# A nanobody against a Nocardiopsaceae immunity protein

The target was a contact-dependent growth inhibition system immunity protein from Nocardiopsaceae.

Target sequence: METPEEKYKNLSYLFNCYLHQDWTIEGENLSEVFDSSQALQNLSGGIQREAETLLAEEYDNQFLDDIFFGQWGAGYEPEADGLDDWQHVLKEIVRYCDRYTEVE

Starting nanobody: QVQLVESGGGLVQAGDSLRLSCAASGLTSRKYAMGWFRQAPGREREFVASITWLGNTRYGTDSVKGRFAISRDNAKNTMYLQMNSLKPEDTAVYYCAALVVTDDNDAEYYWGQGTQVTVSS

Modelled complex:
């Protein structure tokens, strides 16, 4: 059985390596962070699939807070993009990834 | 090729301390995370702690955070897990892991072979 880190490895990478405690070195919001890194844009397919999978699980806000702030160490917070909670952040991540997922 | 080699496991008594090491080679990405997972017999693998290339740390539970400390030595390309106040429930195989982007535009975990930590009461 896979840990959340293994099941959502691309999301884990996004948060560990970009949306960490010093995340504003990458940009002021999600759009700027994605636009700042070709490597991150290249991961967008995996990030989108994992975000969609996580949304489909319908976890409550407390569970998502525990994953993002706890296990993934997010420094980014939903209010940086004017969003109410992690469910809305995940939806925005899916939307941003649309720009890159139709490469073929 | 990314390779990870753990060391420092062993048999200790409850209340003892132990320091695990993970030597890494082949890490070519500039942005990556390394960490420790553990698995006790008959249980699912669980996240213990991680540290990023910037030194940001994370811990799996409050109990671990208060007793374990993850660190790294960039010059030696080695990560450490200092385990204090060990309890029998910490008994597990501890795995070093690295999370990096591969040539296939996907994030992947690379795993060491594991090192056994056994804490007797």
């Amino acid at each position: 059985m896979e840990t959340p880190e293994e099941k959502y490895k691309n999301l884990s990478y996004l948060f560990n390596c970009y949306l960490h405690q010093d995340w504003t070195i990458e940009g002021e919001n999600l759009s700027e962070v994605f636009d700042s890194s070709q490597a991150l844009q290249n991961l967008s397919g995996g990030i989108q699939r994992e975000a969609e999978t996580l949304l489909a699980e319908e976890y409550d806000n407390q569970f998502l807070d525990d994953i993002f702030f706890g296990q993934w160490g997010a420094g980014y917070e939903p209010e940086a993009d004017g969003l109410d909670d992690w469910q809305h952040v995940l939806k925005e991540i899916v939307r941003y990834c649309d720009r890159y997922t139709e490469v073929e | 090729q990314v390779q990870l080699v753990e060391s420092g496991g062993g048999l200790v008594q409850a209340g003892d301390s132990l320091r695990l090491s993970c030597a890494a080679s082949g890490l070519t990405s500039r942005k990556y995370a390394m960490g420790w997972f553990r698995q006790a017999p008959g249980r699912e693998r669980e996240f213990v702690a991680s540290i990023t290339w910037l030194g940001n740390t994370r811990y799996g539970t409050d109990s671990v955070k208060g007793r374990f400390a993850i660190s790294r030595d960039n010059a030696k390309n080695t990560m450490y897990l200092q385990m204090n106040s060990l309890k029998p429930e910490d008994t597990a195989v501890y795995y070093c892991a690295a999370l990096v982007v591969t040539d296939d535009n996907d994030a992947e975990y690379y795993w060491g072979q594991g090192t056994q930590v056994t804490v007797s009461s």

The site was mostly helical, spanning target Glu5 to Cys17, Ala39 to Glu50, and Gln71 and Trp72, with loop residues such as His20 alongside. All structures and effects on binding described here came from computation, not experiment.

Numbering is sequential along each chain, not an antibody scheme. Every replacement was made in the nanobody, on the template, meaning the best design so far.

## Leu99 and the surrounding loops

The first design put tyrosine in place of Leu99 and serine in place of Asn105, both in CDR3. It ranked far lower than the start. Leu99 had rested against target Ser12 and Tyr13, and Asn105 against target Asn42. The variant could not be placed reliably, leaving the cause open.

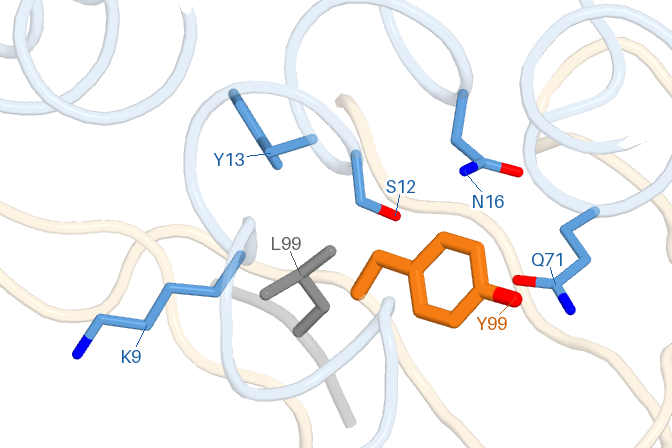
Tyrosine in place of Leu99 near target Ser12 and Tyr13, with the old side chain gray, the new one orange and target residues blue. The close-ups each come from a single predicted structure, whose polar contacts are dashed; the description keeps to bonds found in a majority of the models.

With threonine in place of Leu99 and phenylalanine in place of Val101, predicted affinity decreased sharply. Val101 had lain against target Tyr13 and Leu43, where a ring may have been too bulky, although no dependable pose emerged to show this.

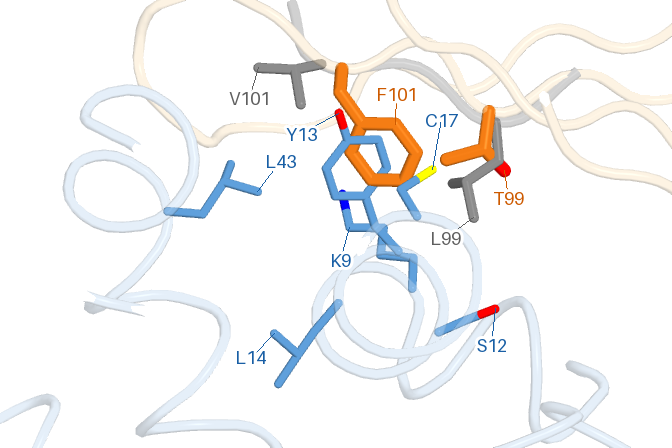
Phenylalanine 101 and threonine 99 laid onto the earlier pose, near target Tyr13 and Leu43.

Phenylalanine in place of Tyr32 (CDR1) and lysine in place of Arg58 (CDR2) were together predicted to be advantageous, and this design became the template. Position 32 stayed peripheral. Lys58 still met target Gln71 and Gly73, but lacked arginine's hydrogen bonds to Asn16 and the Gln71 backbone. Nanobody Trp53 gained a hydrogen bond to the backbone of target Cys17, which may have compensated.

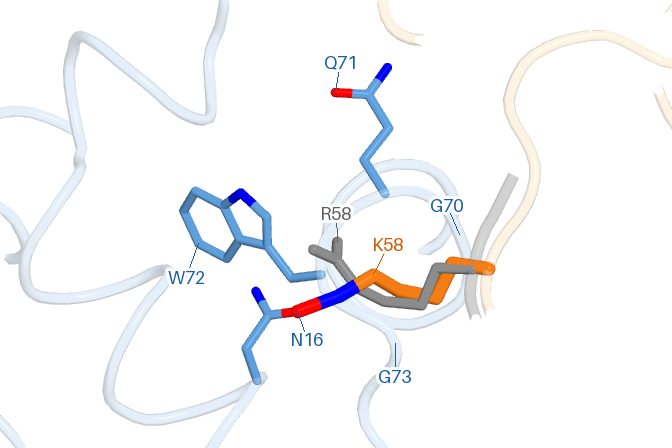
Lysine in place of Arg58, near target Asn16, Gln71 and Gly73.

Alanine in place of Leu99, with tryptophan in place of Tyr109 in CDR3, was predicted to bind much worse. The pair shrank the side chain on target Tyr13 and enlarged the one on target Glu5 and Lys9. Either could have spoiled the fit, and the resulting pose was uncertain.

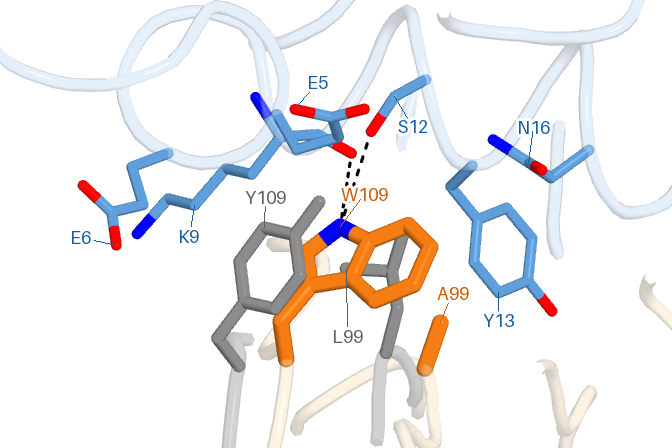
Tryptophan 109 and alanine 99, near target Glu5, Lys9 and Tyr13.

## The polar contacts of the three CDRs

A design with isoleucine in place of Lys31 (CDR1) and histidine in place of Asp106 (CDR3) was expected to be a far weaker binder. Lys31 had formed a salt bridge with target Glu26, while Asp106 had paired with target Lys9 and hydrogen-bonded to Asn10. Removing these complementary charges plausibly hurt, but no trustworthy complex was obtained.

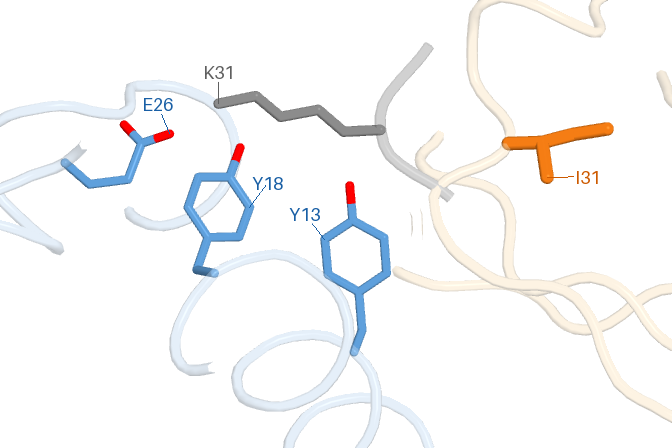
Isoleucine in place of Lys31, laid onto the earlier pose near target Tyr18 and Glu26.

Valine in place of Asn56 (CDR2) and leucine in place of Glu108 (CDR3) ranked lower than the template. Valine touched target His20 but could not hydrogen-bond to it as asparagine had, and leucine gave up the salt bridge to target Lys9. Both traded a polar partnership for hydrocarbon, a likely cost.

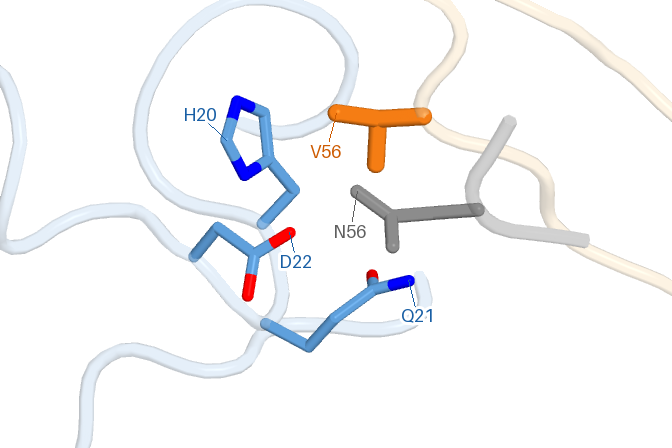
Valine in place of Asn56, near target His20 and Gln21.

Arginine in place of Leu54 (CDR2) and phenylalanine in place of Tyr109 were predicted to be tolerated, ranking about level with the template, which was kept. Arg54 reached target Ile25 and formed a salt bridge with Glu26, but nanobody Lys31 lost its own bridge to that glutamate. Phe109 lay along target Glu5, Glu6 and Lys9, suggesting that the ring mattered more than the hydroxyl.

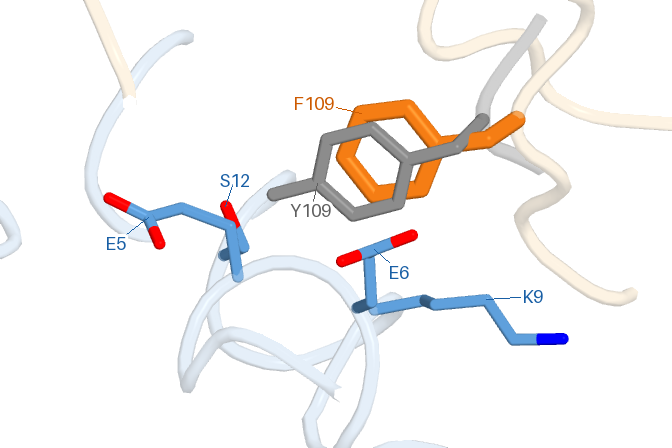
Phenylalanine in place of Tyr109, near target Glu5, Glu6 and Lys9.

Predicted affinity decreased with histidine in place of Lys31 and aspartate in place of Asn56. His31 hydrogen-bonded to target Tyr18 and Glu26, but the salt bridge was gone. Asp56 lost the hydrogen bond to target His20 and sat close to target Asp22, where like charges probably repelled.

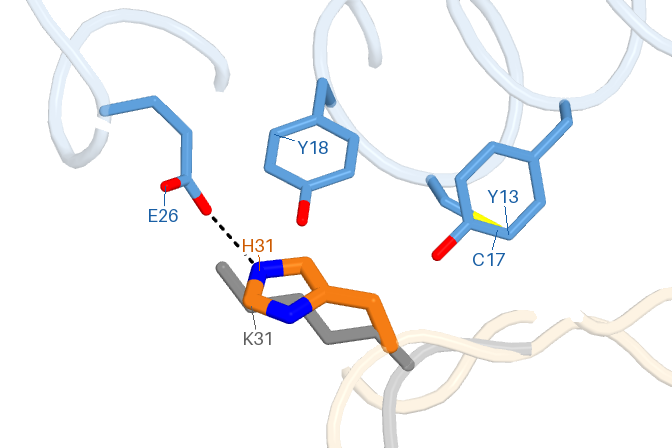
Histidine in place of Lys31, near target Tyr18 and Glu26.

## The patches at target Asn16 and Lys9

Methionine in place of Ala33 (CDR1), with serine in place of Thr52 (CDR2), was predicted to bind worse. Met33 extended the contact from target Asn16 to Cys17, while position 52 remained marginal. The pose shifted, and nanobody Lys31 and Trp53 lost their bonds to target Glu26 and Cys17, respectively. The added surface apparently did not offset the rearrangement.

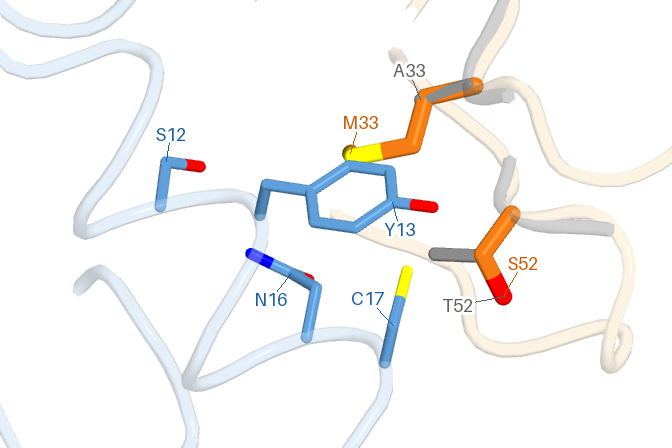
Methionine 33 and serine 52 near target Asn16 and Cys17, with the old binder laid onto the new pose.

Isoleucine in place of Leu54 and leucine in place of Tyr109 gave a design expected to be a weaker binder. Ile54 settled against target His20. Leu109 met target Glu6 and Lys9 but left Glu5, and nanobody Asp106 lost its salt bridge to Lys9. A flat ring may have supported this patch better.

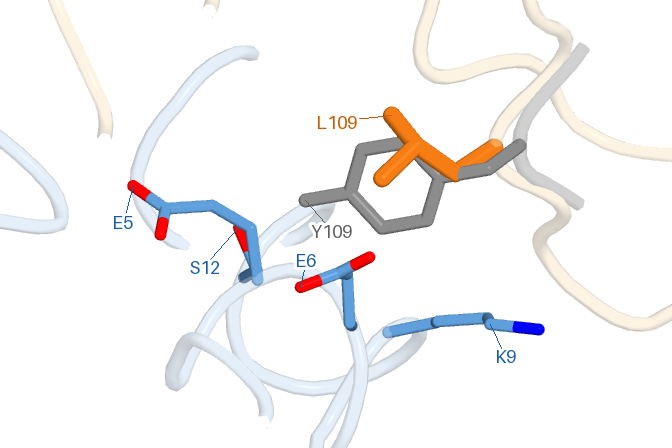
Leucine in place of Tyr109, near target Glu5, Glu6 and Lys9.

Proline in place of Leu99 and aspartate in place of Glu108 were predicted to be severely damaging. No credible pose was found. Proline could have distorted the base of CDR3, and the shorter acid could have fallen short of target Lys9.

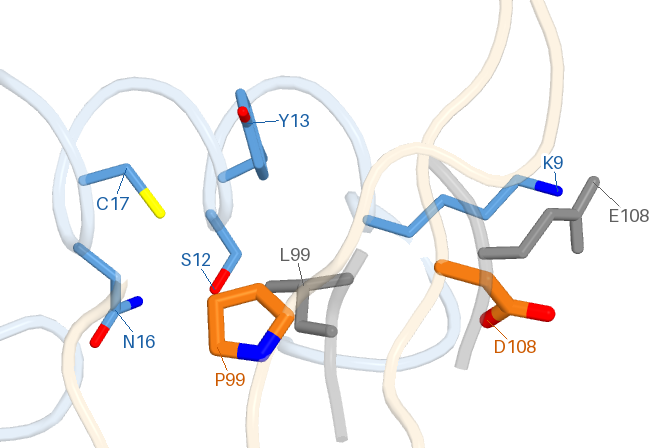
Proline 99 and aspartate 108, near target Lys9, Ser12 and Tyr13.

Aspartate in place of Glu108, now with glutamate in place of Ser50 (CDR2), ranked lower. The nanobody adopted a different pose. Where serine had only grazed target Asn16, Glu50 hydrogen-bonded to target Tyr13 and touched Cys17. Asp108 lost the salt bridge to target Lys9. This milder decline hinted that proline had contributed to the previous one.

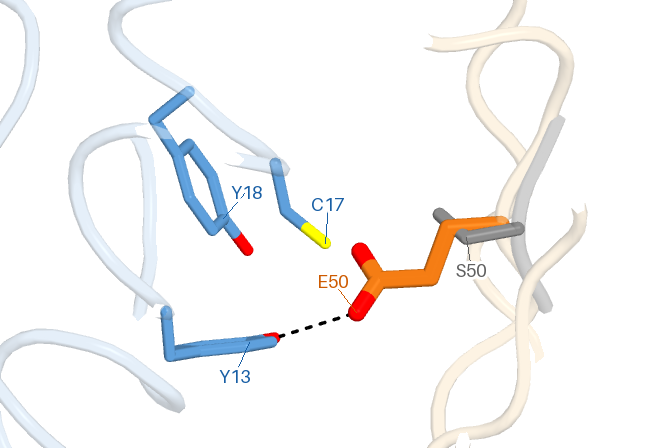
Glutamate in place of Ser50 near target Tyr13 and Cys17, with the old binder laid onto the new pose.

With isoleucine in place of Leu99 and glycine in place of Tyr109, the design was predicted to bind far worse. Isoleucine kept leucine's size but changed its branching, and glycine removed the ring covering target Glu5 and Lys9. Without a reliable pose, their effects could not be separated.

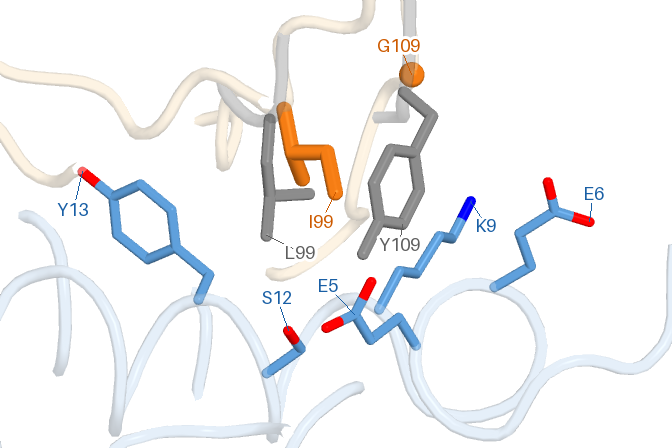
Isoleucine 99 and glycine 109 laid onto the earlier pose, near target Glu5, Lys9 and Tyr13.

## Around target Tyr13

Tyrosine in place of Phe32 and lysine in place of Ala107 (CDR3) greatly decreased predicted affinity. Ala107 had nestled against target Asn10 and Tyr13, its backbone hydrogen-bonded to Asn10. The pose changed, and neither new residue held a consistent contact. Since the starting design had accommodated Tyr32, the long, charged lysine was the likelier cause.

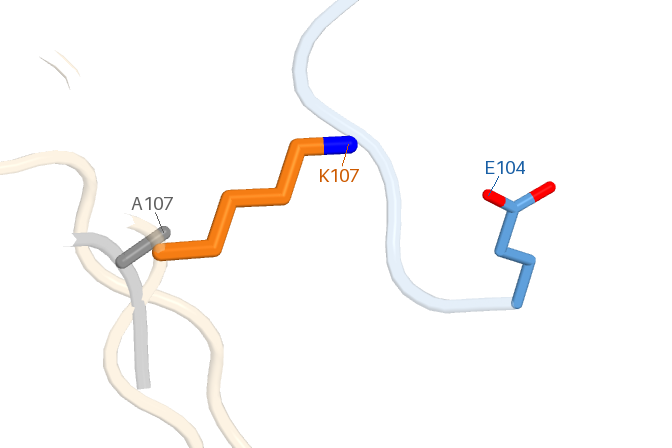
Lysine in place of Ala107 with target Glu104, the old binder laid onto the new pose.

Isoleucine in place of Asn56 and tyrosine in place of Ala107 ranked far lower. The binding mode was unresolved, but isoleucine could not supply the hydrogen bond to target His20, and tyrosine may have overfilled the space beside target Asn10 and Tyr13.

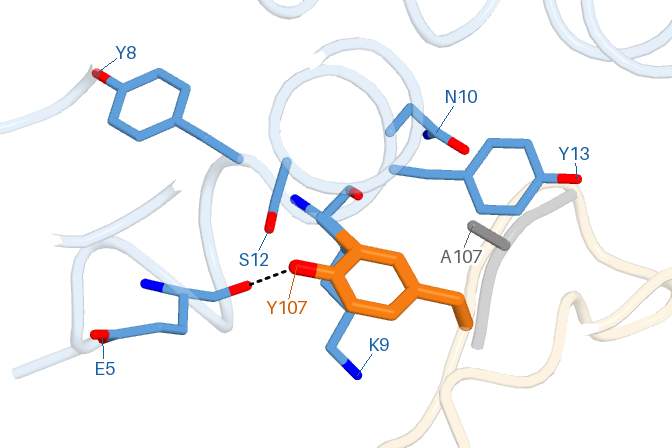
Tyrosine in place of Ala107, near target Lys9, Asn10 and Tyr13.

Isoleucine in place of Ala33 and proline in place of Val101 greatly increased predicted affinity, and both were carried forward. Ile33 covered target Tyr13 and Cys17 as well as Asn16. Pro101 kept valine's contacts with target Tyr13 and Leu43, and may have stiffened CDR3. The pose shifted, bringing nanobody Trp53 against Tyr13 and Thr52 against Cys17.

As with methionine at 33, the Lys31 salt bridge and Trp53 hydrogen bond were lost, so those losses alone did not decide either outcome. Closer nonpolar enclosure of target Tyr13 may explain the gain, though neither replacement was tested alone.

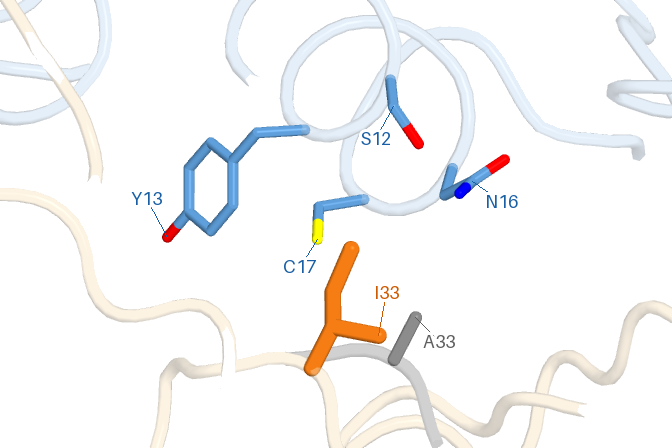
Isoleucine in place of Ala33, near target Tyr13, Asn16 and Cys17.

## What the target wants

That last design was the best overall, ranking far higher than the start, with a confidently predicted interface. It carried Phe32, Ile33, Lys58 and Pro101.

Final nanobody: QVQLVESGGGLVQAGDSLRLSCAASGLTSRKFIMGWFRQAPGREREFVASITWLGNTKYGTDSVKGRFAISRDNAKNTMYLQMNSLKPEDTAVYYCAALVPTDDNDAEYYWGQGTQVTVSS

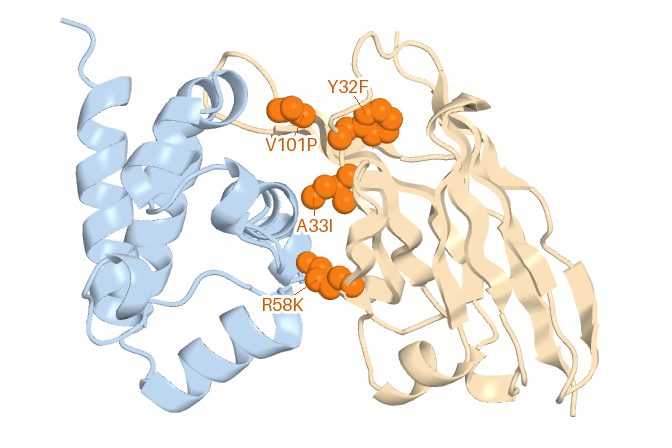
The final complex, with the target pale blue, the nanobody pale orange and side chains that differ from the start as orange spheres.

The predictions favored compact nonpolar side chains around target Tyr13, Cys17 and Leu43: nanobody Ile33, Pro101 and a small Ala107, supported by Trp53. They also favored keeping Leu99, which finally rested on target Lys9. Every design replacing it ranked far lower, though always with a second replacement.

The target's charged helical surface favored complementary partners. In the final model, nanobody Arg45 paired with target Glu6, Lys58 with Glu5, and Asp106 with Arg49 while hydrogen-bonding to Asn10. Tyrosine or phenylalanine at nanobody position 109 suited the stretch from target Glu5 to Lys9. The salt bridge to target Glu26 appeared dispensable.

Subject to the same caveat about paired replacements, the predictions favored retaining nanobody Lys31, Asn56 and Glu108, and avoiding bulk at 101 or 107, loss of the ring at 109, and an acid at 56 beside target Asp22.